Client: A glutamate on one of this site's loops meets both a tyrosine and an arginine from the binder. What protein does it belong to?

Consultant: An acyltransferase from Sphingobacteriaceae, or possibly one domain of it. Every complex here is a model, and every binding outcome is predicted from those models rather than measured.

Client: The target sequence is: MANWLVKKIKNQFLKLQRKADAVKLKKFKATLKHCGEGTSIQLPVKFEGPEYISLGKNVSVNAFIHMWGHGGITIGDDCLIASHVSITSVTHDASAKLYRNTVIEKPVIIGNNVWIGSHAVILPGITIGDNAIVGAGAVVTKNVPPNAVVAGVPAKIIRSLN

The starting binder, a nanobody of 123 residues, is: QVQLVESGGGLVQAGGSLRLSCTASGRTSGVYLMAWFRQAPGKERDRVSAINFNDSSIWYHDSVKGRFTISRDNAKNTVYLQMNSLKPEDTAVYYCAARALLDGNPYKIKEYWGQGTQVTVSS

In silico complex, binder last:
């Protein structure tokens, strides 16, 4: 009797939790400029300016990703974005008296079928071409051509997938 | 906490010109960017032009490059959109937008919108 009652209470709690999680995710996706069909997002993530972030179809967004979208972030179809990736479309004026009083916007454009490894950093104004791979922990400071594999800090092309 | 007032819309013949203005008031010290957007009937709202106050960079949508000029009067917290060589496809409601640092925090950015002003370009 007591064990059955505990199981019943646990099951009702899990059902309520799943409903709450689904509502939270649906509301979060609605804040995006675009979120394509089949795209999955594992919360928690932190997107600043989500109304300027577009995700294509079948994108996998893993947990603890941080995006700064105010300068524009566009991610194409079929991308894999691993956990703890940082993508920013905003920076500050390095010649300013006080950096914290400035915001400079530079869009980030990521093509289709791009794989970005865990803990990678994509800097403002970067374009990543279709089918590129960004190695885990890479700091991407220059555009990545299609079909390139980049790695390191700063990221360098280490091979072509062609 | 930032209010935007647009003016200068109206009806104009194709090939004509209009000058839109947008004046920001309220807590404007954190405003770092002002932009013009437009929305035609049945279309999504598109950005037309923007000016960043921190690096003086200016952006234009390809459809208006060479015809439209954005400018700023810093003393009056006002931006202008000079629209020359107007075409019927420029017909839209034009909105002013501003982006500001909320409470001086570079990690809290807020966007403010005006009410919009109608621009109609007849053939």
């Amino acid at each position: 009797m007591a064990n059955w009652l505990v199981k019943k209470i646990k099951n009702q709690f899990l059902k309520l939790q799943r409903k709450a999680d689904a509502v939270k995710l649906k509301k979060f996706k609605a804040t995006l400029k675009h979120c394509g069909e089949g795209t999955s997002i594992q919360l928690p993530v932190k997107f600043e300016g989500p109304e300027y972030i577009s995700l294509g179809k079948n994108v996998s967004v893993n947990a603890f990703i941080h995006m700064w979208g105010h300068g524009g972030i566009t991610i194409g179809d079929d991308c894999l974005i691993a956990s703890h990736v940082s993508i920013t479309s905003v920076t500050h004026d390095a010649s300013a008296k006080l950096y914290r009083n400035t915001v400079i916007e530079k869009p980030v454009i990521i093509g289709n079928n791009v794989w970005i490894g865990s803990h990678a950093v994509i800097l403002p104004g970067i374009t990543i071409g279709d089918n590129a791979i960004v190695g885990a922990g890479a700091v991407v400071t220059k555009n990545v051509p299609p079909n390139a594999v980049v790695a390191g800090v700063p990221a360098k092309i280490i091979r072509s997938l062609n | 906490q930032v209010q935007l007032v647009e003016s200068g819309g109206g009806l104009v013949q194709a090939g004509g010109s209009l000058r839109l203005s947008c004046t920001a008031s309220g807590r404007t010290s954190g405003v770092y960017l002002m932009a013009w957007f437009r929305q035609a009937p049945g279309k999504e709202r598109d950005r037309v032009s923007a000016i960043n106050f921190n690096d003086s960079s200016i952006w234009y949508h390809d459809s208006v490059k060479g015809r439209f000029t954005i400018s700023r009067d810093n003393a009056k917290n006002t931006v202008y959109l000079q629209m020359n060589s107007l075409k019927p496809e420029d017909t839209a409601v034009y909105y002013c937008a501003a982006r500001a640092l909320l409470d001086g925090n570079p990690y809290k950015i807020k966007e403010y919108w005006g009410q919009g002003t109608q621009v109609t370009v007849s053939s």

Consultant: We number straight along each chain, without an antibody scheme. The glutamate is target E105, and its partners are binder Y32 and R99. Each step makes one swap in the incumbent, the best design so far.

Client: In which direction does E111Q push binding?

Consultant: Nowhere much; predicted binding stays put, and so does the incumbent. Binder E111, in CDR3, hydrogen bonds to target Y52 and lies near the like charge of target E51. Glutamine keeps the bond and removes the charge, which suggests the repulsion costs little.

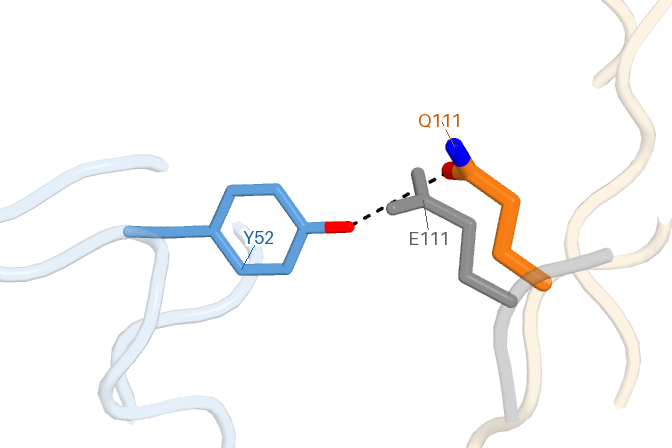
E111Q beside target Y52, with the old side chain gray, the new one orange and target residues blue. Here and below, any dashes link polar atoms that lie close in one sampled model; a bond that most other predictions lack is treated as absent in the text.

Client: What happens to binding if we go with E111W?

Consultant: It is predicted to get much weaker. The model finds no reliable placement for the binder. A bulky indole may be unable to reproduce the bond to target Y52 that glutamate and glutamine both make.

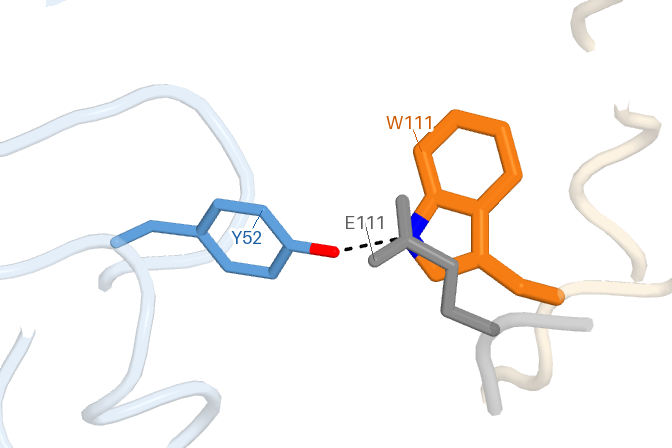
E111W with target Y52.

Client: Does I109D reduce binding to the target?

Consultant: Yes, sharply, in the prediction. Binder I109, in CDR3, rests against target H70, and with aspartate the whole pose becomes uncertain. A short, charged side chain is probably a poor substitute for that nonpolar surface.

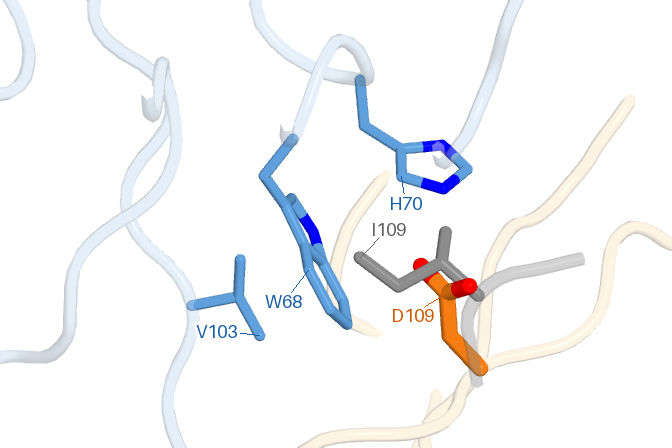
I109D with target W68, H70 and V103.

Client: Which way does N54K push binding?

Consultant: Steeply downward, as modelled. Binder N54, in CDR2, touches target T102 and hydrogen bonds to the backbone of target V103. Lysine yields no dependable complex, perhaps because it is too long for a spot so near the target's main chain.

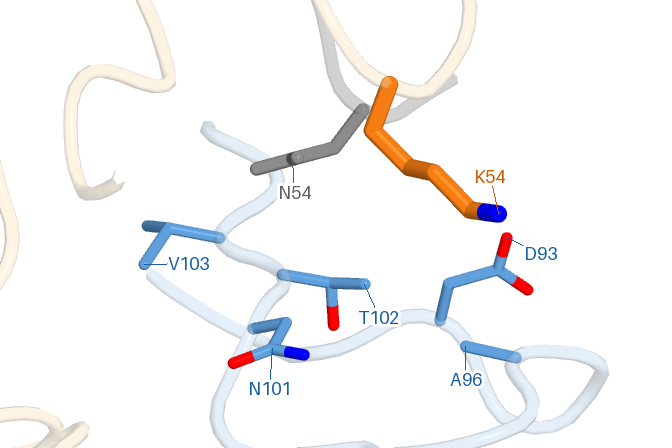
N54K with target D93, A96, N101, T102 and V103.

Client: What happens if we go with Y32F?

Consultant: Predicted binding gets far weaker. Binder Y32, in CDR1, lies against target V103 and E105 and hydrogen bonds to the glutamate. Phenylalanine lacks only the hydroxyl, yet the model cannot settle on a pose, so that bond looks important.

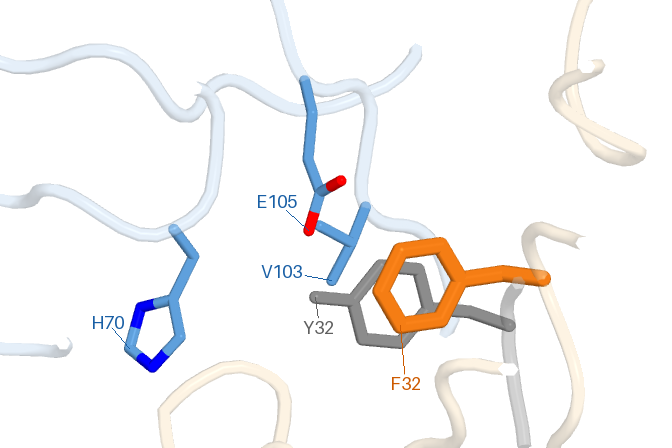
Y32F with target H70, V103 and E105.

Client: Does L101M reduce binding?

Consultant: No, it increases predicted binding, and this becomes the incumbent. Methionine keeps the leucine's contacts from CDR3 with target N101 and V103, while binder P106 gains one with target H92. The flexible, unbranched chain may let the loop settle more closely.

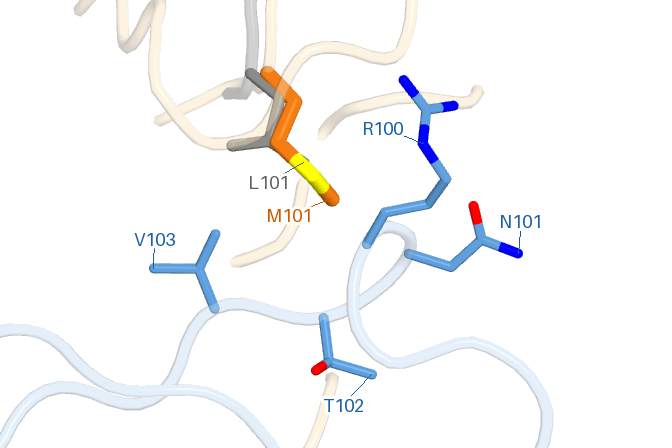
L101M with target R100, N101, T102 and V103.

Client: In which direction does N54S push binding?

Consultant: Upward, by prediction, so the incumbent now carries L101M/N54S. Serine keeps both the contact with target T102 and the bond to the V103 backbone. Those unchanged contacts don't explain the gain, though a smaller polar group may fit more easily.

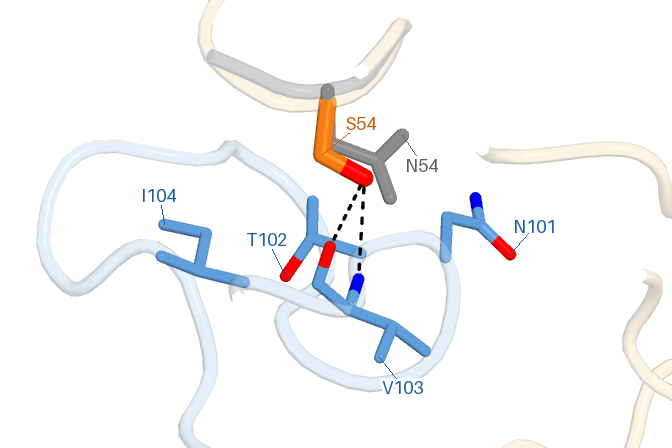
N54S with target N101, T102, V103 and I104.

Client: What happens to binding with Y107L?

Consultant: It gets weaker in the model. Binder Y107, in CDR3, leans on target W68. Leucine does too, but hydrogen bonds disappear between binder R99 and target Y52, and between the binder's G104 backbone and target R100. Binder E111 also leaves the vicinity of target E51. Losing the flat ring may shift the whole loop.

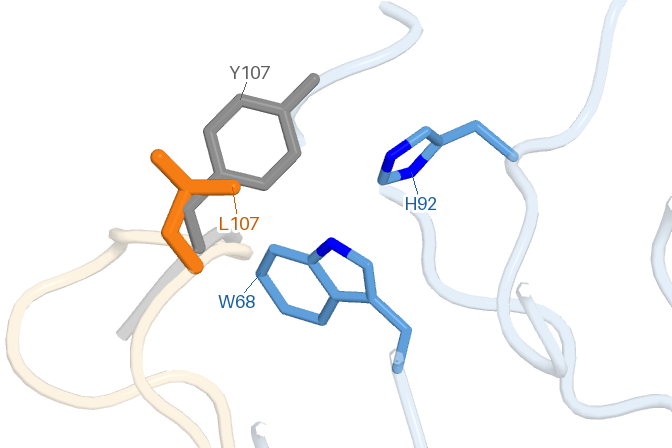
Y107L with target W68 and H92.

Client: Does S54M reduce binding?

Consultant: Yes, a large drop is predicted. Methionine still touches target T102 but loses the bond to the V103 backbone. Taken with lysine, this suggests that binder position 54 suits short polar side chains and rejects long ones.

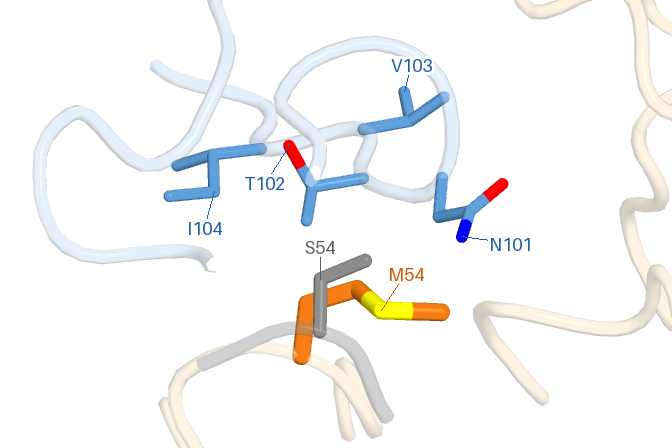
S54M with target N101, T102, V103 and I104.

Client: Where does Y107W push binding?

Consultant: Downward, according to the model. Tryptophan keeps the contact with target W68 and also reaches target H92. The contacts don't account for the decline, but the larger ring may sit less comfortably.

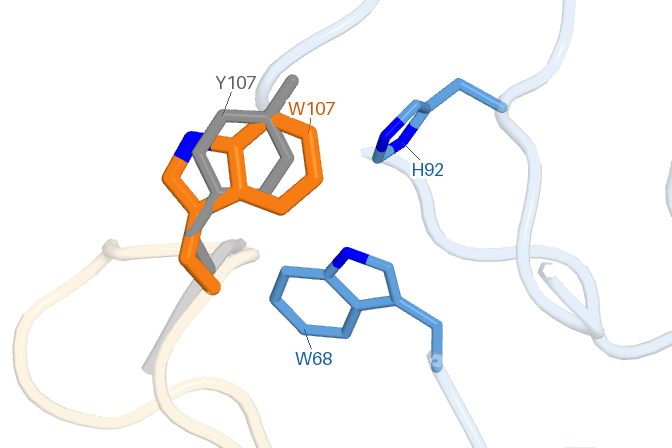
Y107W with target W68 and H92.

Client: What happens if we go with Y107S?

Consultant: Predicted binding gets weaker. Where tyrosine lies against target W68, serine only grazes it and target E48. It is probably too small to cover the indole. Tyrosine stays, ahead of aliphatic, larger and smaller replacements.

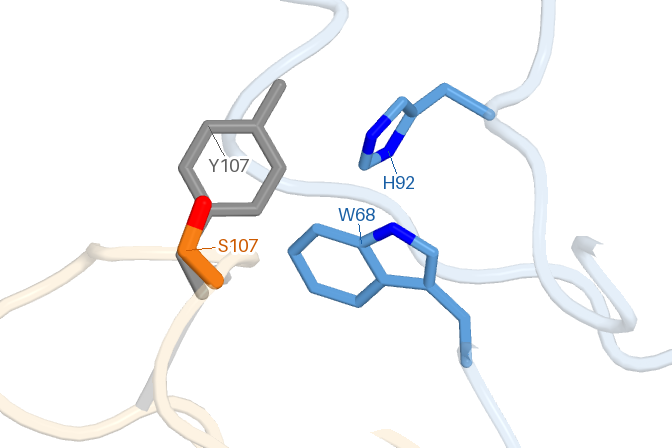
Y107S with target W68 and H92.

Client: Does I109V reduce binding?

Consultant: Yes, it lowers predicted binding. Valine still meets target H70, but with one carbon fewer than isoleucine it presumably covers less of the ring.

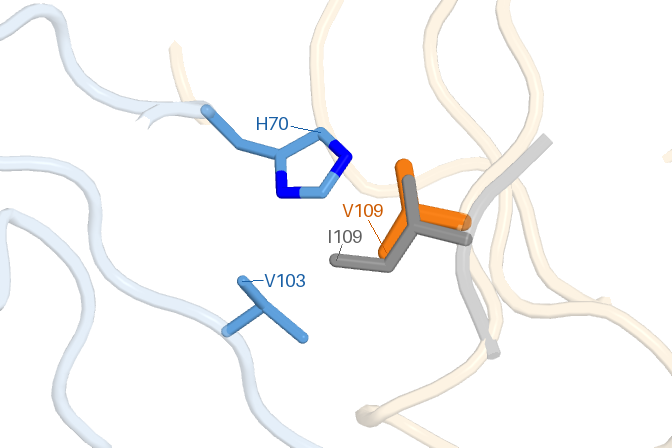
I109V with target H70 and V103.

Client: In which direction does Y32R push binding?

Consultant: Far downward in the prediction. Arginine could in principle pair with target E105, but no trustworthy pose emerges. Opposite charge apparently cannot replace the tyrosine's ring against target V103 and its hydroxyl at E105.

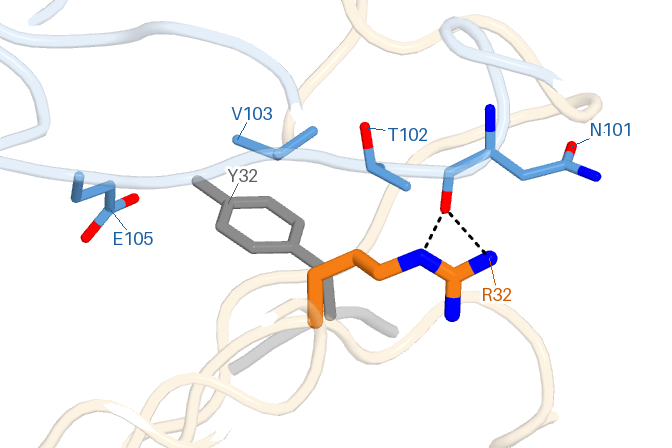
Y32R with target N101, T102, V103 and E105.

Client: What happens to binding with Y32N?

Consultant: It is expected to weaken. Asparagine merely brushes target V103 and loses the bond to E105. Binder L33 now touches E105, and binder R45 and D46 reach target K33. However, binder N52 and S54 lose their bonds to the V103 backbone, as does the binder's G104 backbone to target R100. The nanobody seems to shift without making up for the tyrosine.

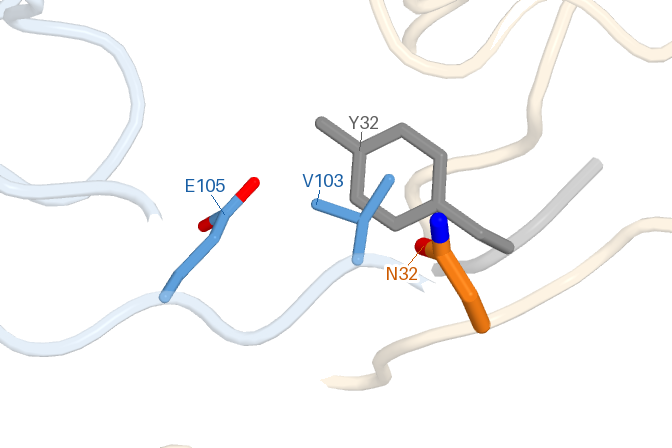
Y32N with target V103 and E105.

Client: Does D55G reduce binding?

Consultant: Yes, the predicted loss is large. Binder D55, in CDR2, rests against target I104, and with glycine the model has no firm placement. Removing the side chain gives up that contact and may also loosen the loop.

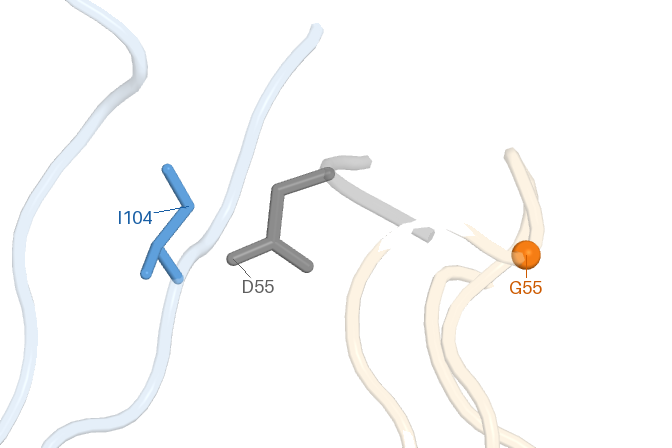
D55G near target I104, with the variant laid onto the earlier design's pose.

Client: Which way does I109Y push binding?

Consultant: Upward in the model, and it joins the incumbent. Tyrosine keeps the contact with target H70, plausibly offering a broader face than isoleucine, valine or aspartate. Elsewhere, binder L33 meets target E105, framework F37 meets target Y52, and the backbone of framework R45 bonds to target K33. Binder N52 and S54 give up their bonds to the V103 backbone, and binder G104 its bond to target R100. Y32N shows a similar trade and fares worse, so the trade alone doesn't explain the gain.

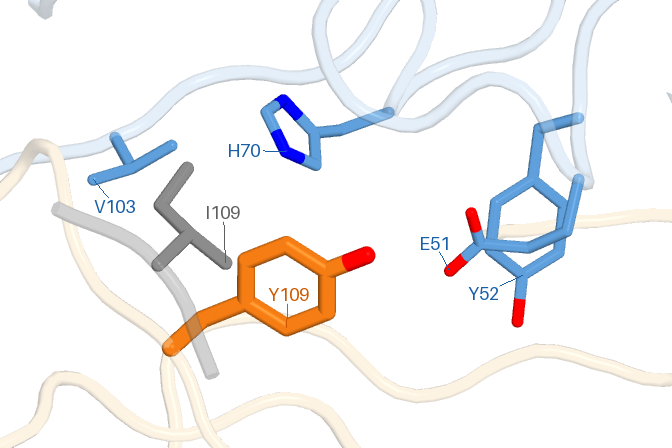
I109Y with target E51, Y52, H70 and V103.

Client: What happens if we go with S57K?

Consultant: Predicted binding gets much weaker. Binder S57, in CDR2, lightly touches target I104 and K106, whereas lysine makes no lasting contact. Binder N52 and S54 regain their bonds to the V103 backbone, but binder L33 leaves target E105, and binder R45 and D46 lose target K33. Repulsion from target K106 may favor this different seating.

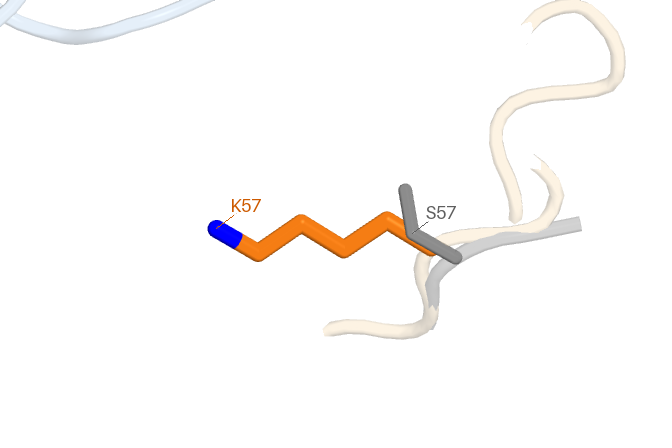
S57K, with the old binder laid onto the new pose and no target residue close enough to be drawn.

Client: Which design comes out best overall?

Consultant: The one carrying N54S/L101M/I109Y. It is predicted to bind far better than the start, and its interface is modelled with confidence. Its sequence is: QVQLVESGGGLVQAGGSLRLSCTASGRTSGVYLMAWFRQAPGKERDRVSAINFSDSSIWYHDSVKGRFTISRDNAKNTVYLQMNSLKPEDTAVYYCAARAMLDGNPYKYKEYWGQGTQVTVSS

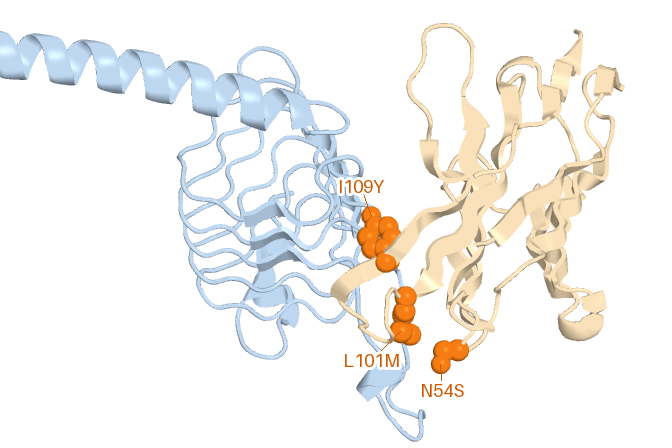
The whole final complex, with the target pale blue, the binder pale orange and side chains that differ from the start as orange spheres.

Client: So what does this target want from a binder?

Consultant: The predictions favor surrounding target E105 with a hydrogen bond from binder Y32 and salt bridges from binder R99 and framework R47. Both arginines also bond to the target backbone at H70. Of these residues, only Y32 is tested by swaps, and it appears to need both ring and hydroxyl.

Against the target's rings, the models prefer tyrosine at binder 107 for W68 and H92, and at binder 109 for H70. Target Y52 takes a hydrogen bond from either glutamate or glutamine at binder 111.

Along target N101 to I104, they favor flexible methionine at binder 101, the existing aspartate at 55, and a small polar residue at 54, where serine ends up bonding to target D93. The framework also reaches target K33 and H34, though no swap tests it directly.

The predictions argue against long side chains at binder 54, glycine at 55, lysine at 57, tryptophan at 111, a smaller or acidic residue at 109, and every replacement tried for the tyrosines at 32 and 107.